The target, restriction endonuclease subunit S from Enterobacterales (possibly one domain of it): MSWPMVKLGDVLSIIRGITFKPNDQVEPLSEGSTIVMRTKNVQRSGLDISDLIAVPNSFIKRDEQYLRPEDMLISSANSWDLVGKISFIEKLPANSTAGGFISIIRAKKEKVIPKYLYYWLPLEHT

The starting design, an 84-residue minibinder: MEELFRLLREKQPEFAKKAREAYKNSPGKKTIILELEVPVLTSPKSGKIKIRKYKVEIDKYEAKQLIPILVLIVPVILAFASAQ

In the starting model, the binder's second strand paired with the target backbone at Pro4, Val6 and Leu8. Its second helix lay across a hydrophobic patch that included target Met72, Ile74 and Ile86, while its first helix reached target Trp80 and Trp120. All structures and outcomes described here were computed, not measured.

## Round 1: Lys64Glu/Gln65Glu

The loop mutations Lys64Glu/Gln65Glu gave a predicted gain in affinity over the starting design. Binder Lys64 had rested on target Ser76, and binder Gln65 had lain along target residues 74 to 76 and hydrogen-bonded to target Ser103. In a shifted pose, Glu65 formed a salt bridge with target Arg16, which Glu64 only grazed. Placing negative charge beside this arginine plausibly helped, and the variant became the current lead.

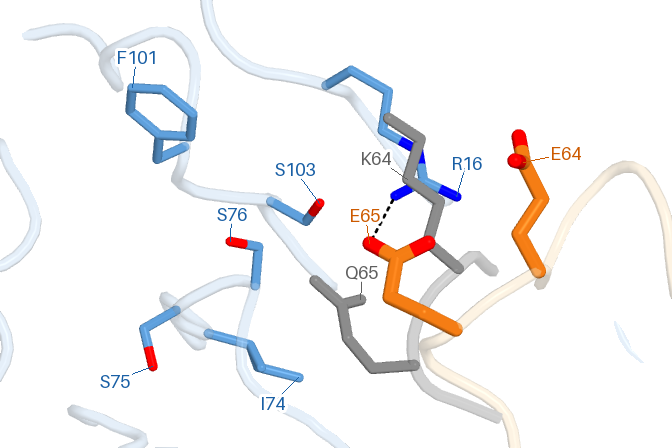
Gln65Glu and Lys64Glu near target Arg16, Ser76 and Ser103, with old side chains gray, new ones orange and target residues blue. Each close-up shows one of several predicted models, with close polar atoms joined by dashes; the text counts only contacts that most of the models share.

## Round 2: Lys53Met/Glu57Asp/Ala63Met/Ile67Tyr

Lys53Met/Glu57Asp/Ala63Met/Ile67Tyr was predicted to bind more loosely than the current lead and was set aside. Binder Asp57 preserved the strand pairing, Met53 still met target Trp3, and Met63 and Tyr67 both touched target Trp80. However, the binder moved, and its positions 62 and 63 lost backbone hydrogen bonds to target Arg16, perhaps outweighing the added packing.

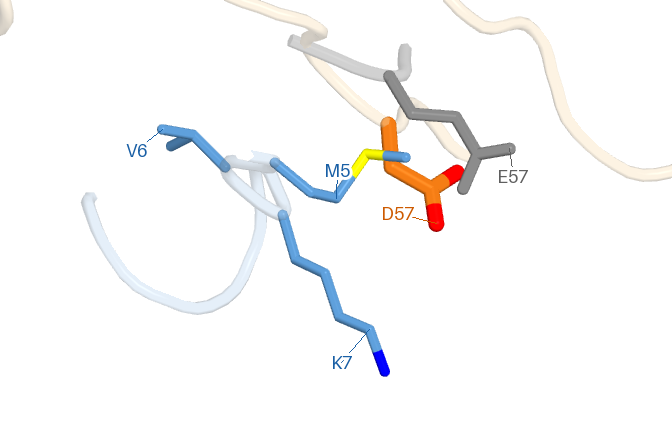
Glu57Asp beside target Met5, Val6 and Lys7.

## Round 3: Glu65Arg/Leu70Glu

The modelled binding of Glu65Arg/Leu70Glu was judged far worse than that of the current lead. Binder Arg65 found new contacts but replaced the salt bridge to target Arg16 with a close approach of like charges. In the second helix, Glu70 lost the leucine's contact with target Ile105. Both repulsion and lost hydrophobic packing may have contributed.

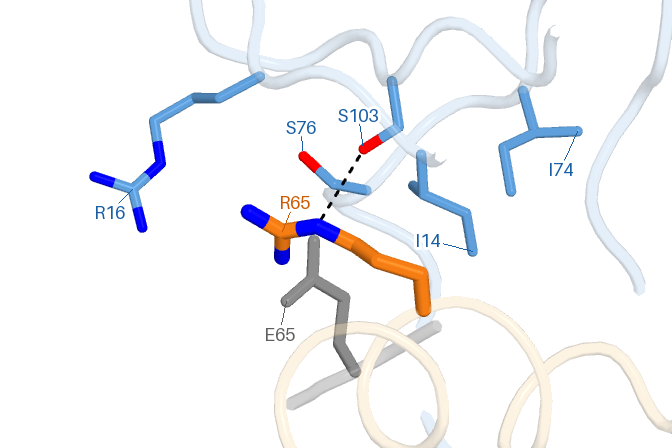
Glu65Arg near target Ile14, Arg16, Ser76 and Ser103.

## Round 4: Leu8Phe/Glu62Gln/Leu72Phe/Phe80Val

Engineering in Leu8Phe/Glu62Gln/Leu72Phe/Phe80Val was expected to make the binder a much looser partner. Binder Phe8 reached target Trp120, and Phe72 spread over target Val83, Trp120, Leu121 and Pro122, where the leucines had made little contact. Binder Gln62 kept its backbone hydrogen bond, and Val80 brushed target Lys111. These added contacts did not explain the loss.

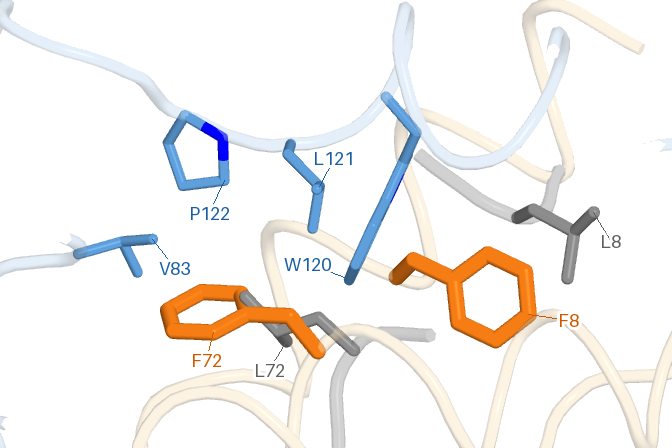
Leu72Phe and Leu8Phe near target Val83, Trp120, Leu121 and Pro122.

## Round 5: Glu2Trp/Phe5Tyr/Ile73Val/Ile77Thr

With Glu2Trp/Phe5Tyr/Ile73Val/Ile77Thr introduced, predicted affinity fell sharply. In the binder's first helix, Trp2 found no stable partner and Tyr5 stayed on target Trp120. In the second, Val73 exchanged target Ile86 for Leu117, and Thr77 exchanged target Leu12 for Val112. Two smaller side chains, one of them polar, probably filled this hydrophobic surface less well than the isoleucines.

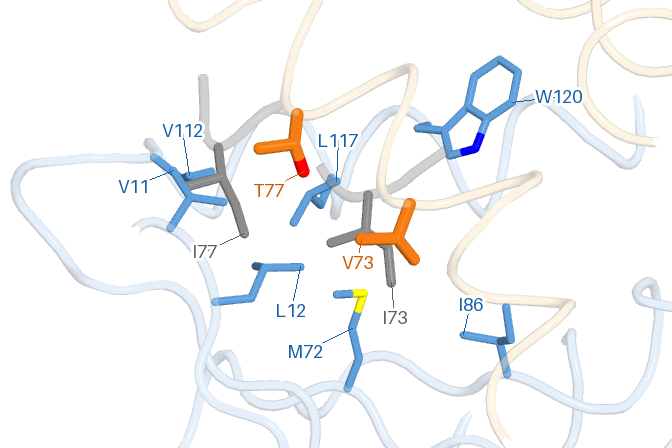
Ile73Val and Ile77Thr among target Leu12, Met72, Ile86, Val112 and Leu117.

## Round 6: Tyr23Phe/Leu70Met

Once Tyr23Phe/Leu70Met was introduced, the modelled interaction weakened greatly. Binder Tyr23, in the first helix, had leaned on target Trp80, but Phe23 scarcely reached it. Binder Met70 lost the leucine's contact with target Ile105, and the pose changed. Even chemically conservative mutations could apparently disturb the fit.

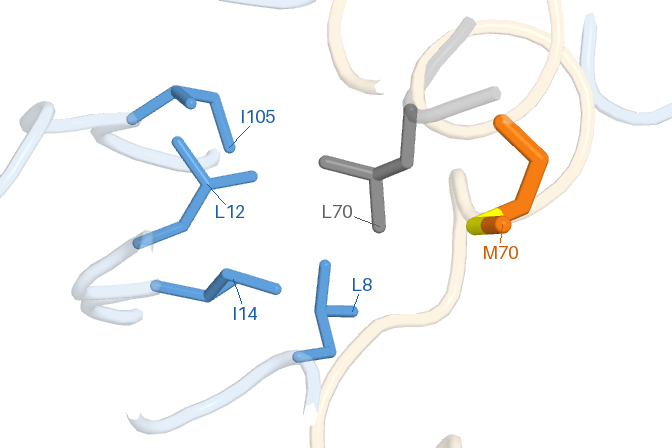
Leu70Met near target Leu8, Leu12, Ile14 and Ile105.

## Round 7: Leu8Val/Lys55Glu

Leu8Val/Lys55Glu was flagged for a predicted loss of affinity. Binder position 8 had no persistent target contact before or after. On the second strand, Glu55 retained the lysine's packing against target Trp3 and Met5 and its backbone hydrogen bonds. Binder Ile73 slipped off target Ile86, but the mutated positions themselves offered no clear explanation.

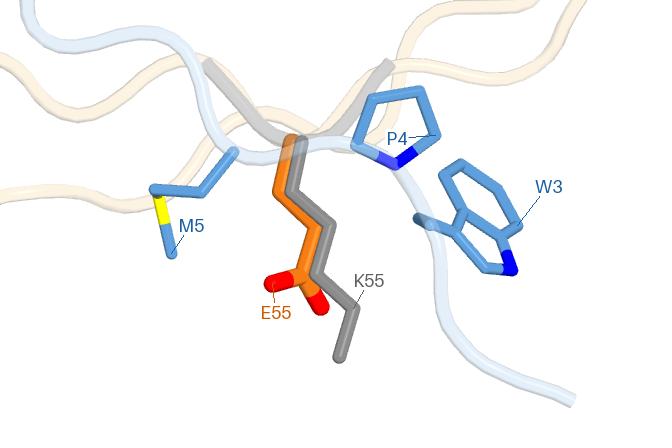
Lys55Glu beside target Trp3, Pro4 and Met5.

## Round 8: Ala19Leu/Glu37Ala/Lys55Gln/Ile67Val

Ala19Leu/Glu37Ala/Lys55Gln/Ile67Val was predicted to bind far more loosely than the current lead. Binder Leu19 and Val67 remained on target Trp80, Gln55 kept the strand pairing, and Ala37 gave up only a glancing contact with target Trp3. Resizing two side chains around target Trp80 may have caused the accompanying shift in pose, in which binder Glu62 lost its backbone hydrogen bond to target Arg16.

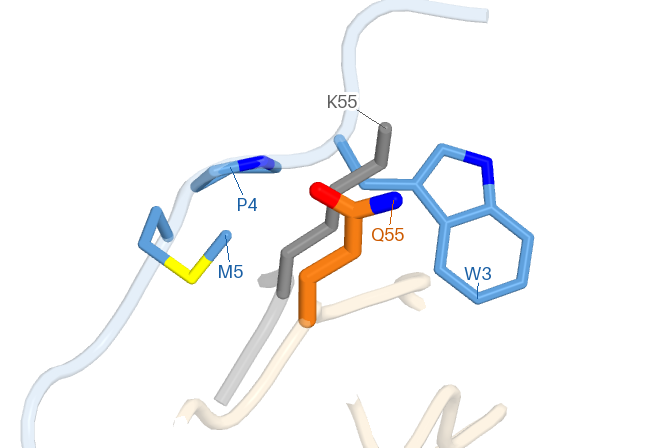
Lys55Gln beside target Trp3, Pro4 and Met5.

## Round 9: Lys55Glu/Leu66Lys

Against the current lead, the computed binding of Lys55Glu/Leu66Lys was far worse. Binder Leu66, early in the second helix, had touched target Ile14, Arg16 and Ser103. Lysine kept only the serine contact and brought positive charge close to the arginine. Since Lys55Glu had accompanied a milder loss in round 7, Leu66Lys was the likely source of the extra damage.

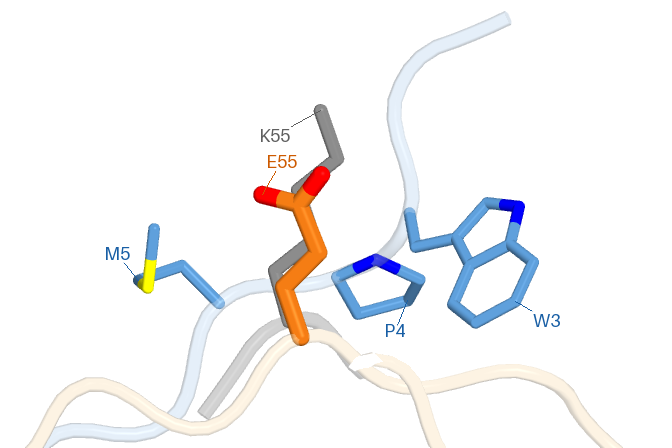
Lys55Glu with target Trp3, Pro4 and Met5.

## Round 10: Gln12Met/Ala63Gly/Glu64Gln/Glu65Ala

A binder carrying Gln12Met/Ala63Gly/Glu64Gln/Glu65Ala was expected to be a looser partner for the target. Binder Met12 settled on target Trp120, and Gln64 on target Ser76, Ser79 and Trp80. Meanwhile, the binder loop lost its salt bridge and its backbone hydrogen bonds to target Arg16. The new packing apparently did not compensate.

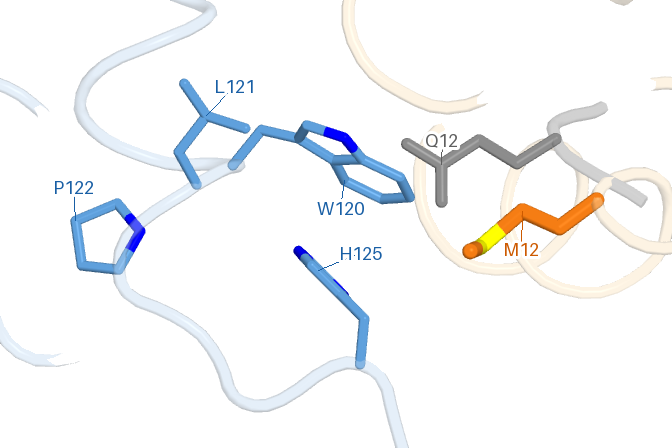
Gln12Met near target Trp120, Leu121 and Pro122.

## Round 11: Glu65Trp/Phe80Tyr

With Glu65Trp/Phe80Tyr in place, predicted affinity dropped steeply. Binder Tyr80 gained contacts with target Val112, Ile113 and Tyr116. Binder Trp65 lay against target Arg16 but could not form a salt bridge. As in rounds 3 and 10, removing Glu65 accompanied a loss, suggesting that its charge mattered in this lead, although it was never changed alone.

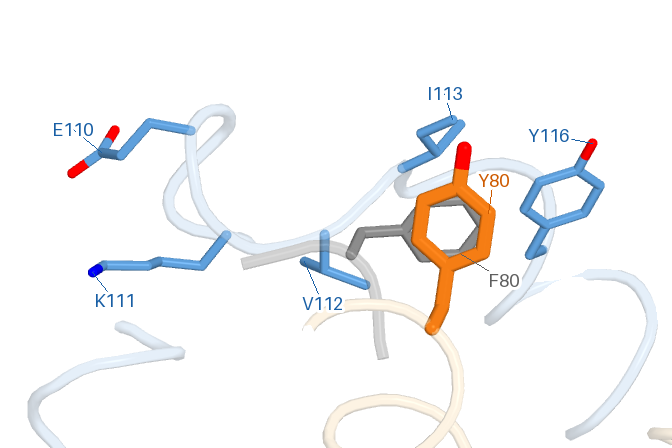
Phe80Tyr near target Val112, Ile113 and Tyr116.

## Round 12: Tyr54Phe/Ile69Glu/Val76Ala/Ser82Gly

Once Tyr54Phe/Ile69Glu/Val76Ala/Ser82Gly was introduced, the predicted interaction strengthened. This variant, which retained the round 1 mutations, became the current lead.

In the binder's second helix, Ile69 had touched target Ile74 and Val83. Its replacement lay against target Ile74, Ser76, Gly84 and Ile86 and hydrogen-bonded to the backbone of that glycine. Glutamate can pack with its methylene groups while its tip accepts a hydrogen bond, which may suit this border between hydrophobic side chains and exposed backbone.

Binder Phe54 kept target Pro4 but lost Val6, Ala76 stayed on target Trp120, and binder Gly82 made no lasting contact. Elsewhere, binder Arg20, Glu65 and Leu72 gained backbone-mediated hydrogen bonds with target Trp80, Ser76 and Trp120, respectively. No single mutation could be credited with the gain.

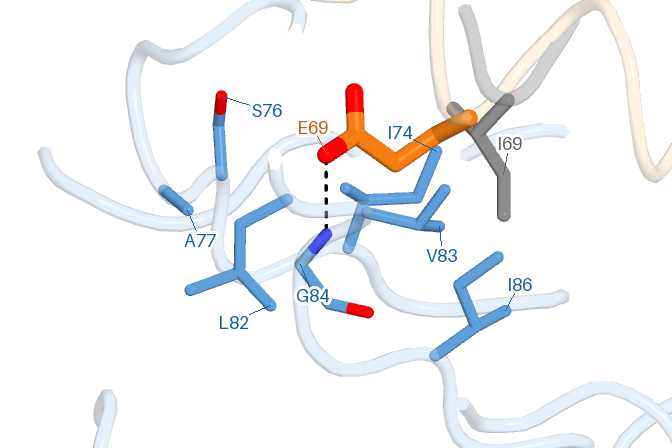
Ile69Glu among target Ile74, Ser76, Val83, Gly84 and Ile86.

## Round 13: Glu57Lys/Ile67Leu/Leu78Tyr/Phe80Trp

Glu57Lys/Ile67Leu/Leu78Tyr/Phe80Trp was flagged for a large predicted loss against the new lead. The binder could not be placed reliably, so its new contacts were unknown. Binder Glu57 had lain against target Lys7, where a lysine might be repelled. Binder Ile67 and Phe80 had touched target Trp80 and Tyr116, so altered packing was another possible cause.

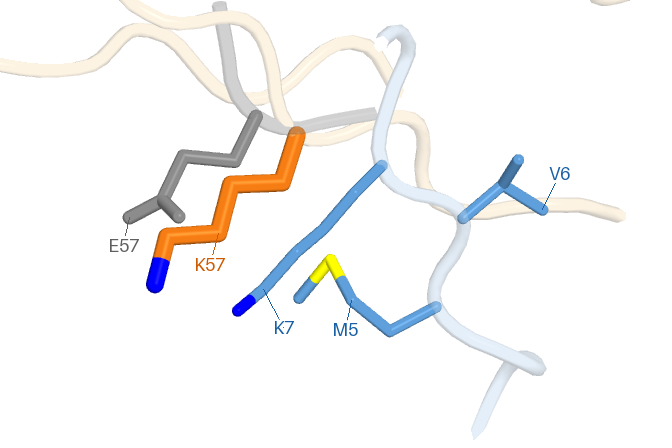
Glu57Lys with target Met5, Val6 and Lys7.

## Round 14: Val38Ile/Leu70Ala

Val38Ile/Leu70Ala was predicted to bind less tightly than the current lead. Position 38, on the binder's first strand, remained outside the interface. Binder Leu70 had lightly touched target Leu8, Leu12, Ile14 and Ile105, whereas alanine grazed only the first. Binder Glu69 also lost packing with target Ser76 and Gly84, suggesting that the leucine helped seat the helix.

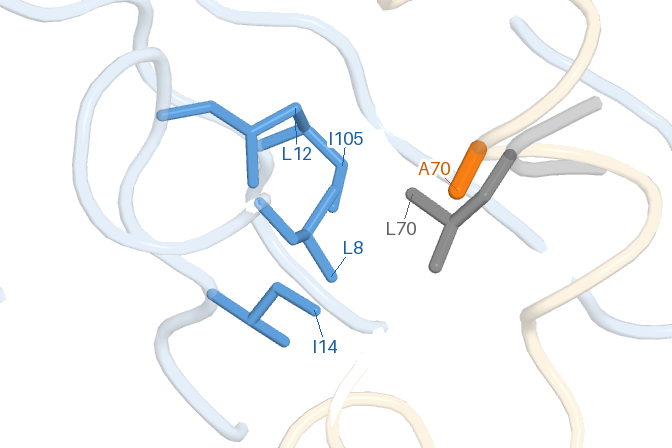
Leu70Ala near target Leu8, Leu12, Ile14 and Ile105.

## Round 15: Gln12Leu/Leu70Ala

The modelled binding of Gln12Leu/Leu70Ala was judged far worse than that of the current lead. Binder Leu12 kept the glutamine's contact with target Trp120 and added target Leu123, while binder Glu65 and Glu69 lost their hold on target Ser76. Leu70Ala was shared with round 14, so the deeper loss pointed to Gln12Leu, despite its extra packing.

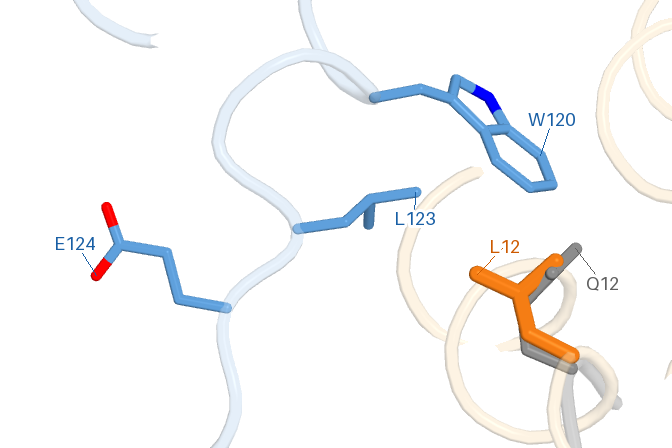
Gln12Leu near target Trp120, Leu123 and Glu124.

## Round 16: Leu8Tyr/Glu57Gly/Leu70Phe/Leu78His

Building in Leu8Tyr/Glu57Gly/Leu70Phe/Leu78His was expected to give the target a much weaker partner. No trustworthy arrangement of the complex emerged. Glycine at binder position 57 might have destabilized the paired strand, and larger rings at 8 and 70 might have crowded target Trp120 and the hydrophobic patch, but these remained conjectures.

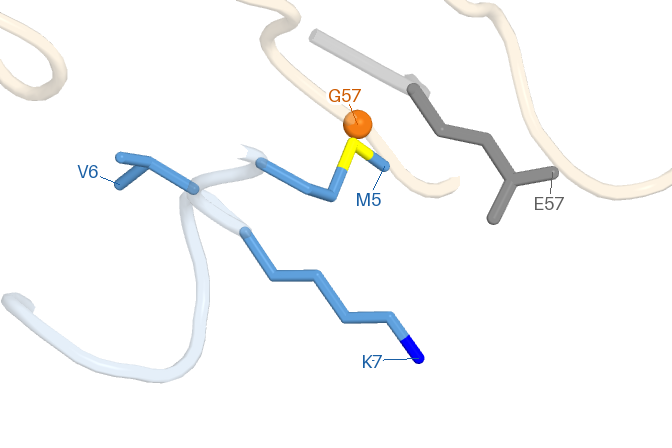
Glu57Gly with target Met5, Val6 and Lys7.

## Round 17: Val56Ile/Pro75Val

With Val56Ile/Pro75Val introduced, computed affinity fell. Binder Ile56, like the valine before it, only skimmed target Val6. Binder Val75 gained a contact with target Trp120, but binder Phe5 lost its own, and the salt bridge from binder Arg20 to target Asp81 disappeared. Removing proline may have reshaped the second helix and displaced the first.

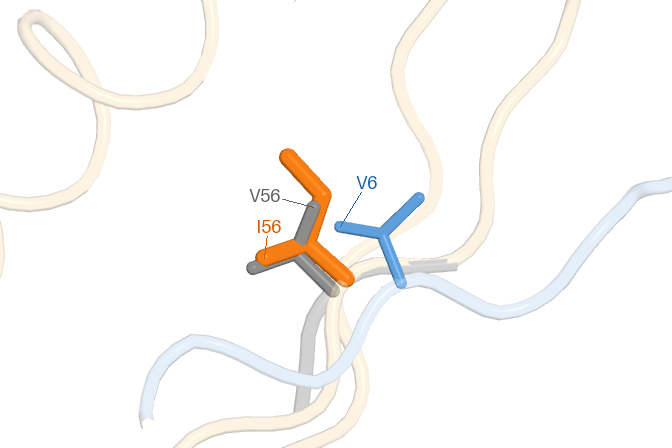
Val56Ile beside target Val6.

## Round 18: Lys55Glu/Glu62Arg/Glu69Asn/Leu70Ile

After Lys55Glu/Glu62Arg/Glu69Asn/Leu70Ile was introduced, the predicted interaction became much weaker. Binder Glu55 and Arg62 preserved the earlier contacts, and Ile70 rested on target Leu8. The shorter Asn69 still hydrogen-bonded to target Gly84 but no longer packed against it or target Ser76. That hydrogen bond alone was evidently insufficient to offset the combined changes.

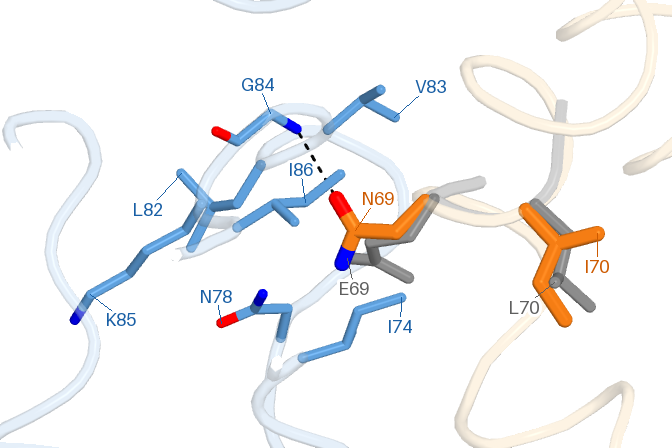
Glu69Asn and Leu70Ile with target Ile74, Gly84 and Ile86.

## Round 19: Pro68Phe/Leu72Ile

Pro68Phe/Leu72Ile brought a large predicted loss of affinity. In the binder's second helix, Phe68 kept the proline's contact with target Trp80 and added target Asp81, while Ile72 lost the backbone hydrogen bond to target Trp120. Binder Ala19 and Arg20 no longer packed against target Trp80, possibly because the new ring crowded them out.

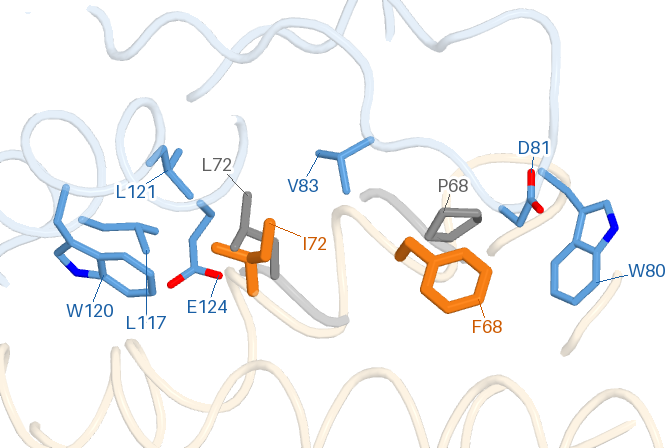
Leu72Ile and Pro68Phe near target Trp80, Asp81, Val83 and Trp120.

## What the predictions favor

The best design was the round 12 lead, carrying Tyr54Phe/Lys64Glu/Gln65Glu/Ile69Glu/Val76Ala/Ser82Gly. It was predicted to bind far better than the starting design, and its interface was modelled with confidence.

Its sequence: MEELFRLLREKQPEFAKKAREAYKNSPGKKTIILELEVPVLTSPKSGKIKIRKFKVEIDKYEAEELIPELVLIVPAILAFAGAQ

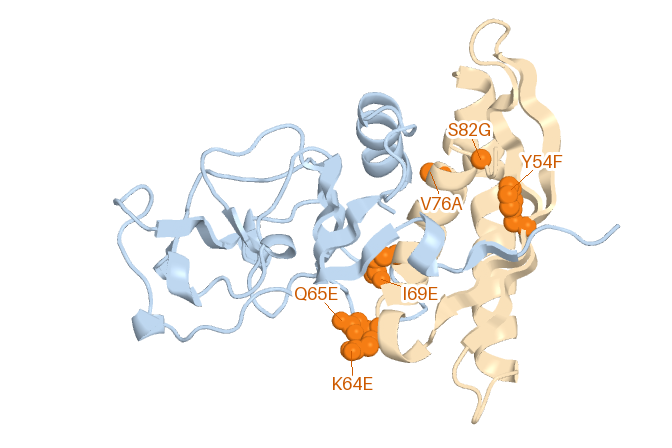
The final complex, with the target pale blue, the binder pale orange and side chains that differ from the start as orange spheres.

The predictions favored a binder whose positions 55 and 57 paired with the target backbone at Pro4, Val6 and Leu8. Lysine and glutamate, respectively, fared best there, even though other side chains could preserve the pairing. Both target Trp80 and Trp120 were well covered, the former by binder Ala19, Arg20, Tyr23, Ile67 and Pro68, and the latter by binder Phe5, Leu8, Arg9, Gln12, Leu72 and Ala76.

Along the binder's second helix, the preferred pattern was leucine at 66, 70 and 72, isoleucine at 73 and 77, and a glutamate at 69 that could both pack and reach the backbone of target Gly84. Acidic residues were favored at binder positions 64 and 65, although the final interface featured a backbone hydrogen bond from Glu65 to target Ser76 rather than the earlier salt bridge.

The predictions disfavored positive charge near target Arg16, smaller or polar replacements for the second helix's hydrophobic side chains, removal of its prolines, and extra bulk around target Trp80 and Trp120. Because mutations always came in groups, these preferences were inferences from combinations. Added contacts repeatedly failed to improve predicted binding, often when established ones were lost elsewhere.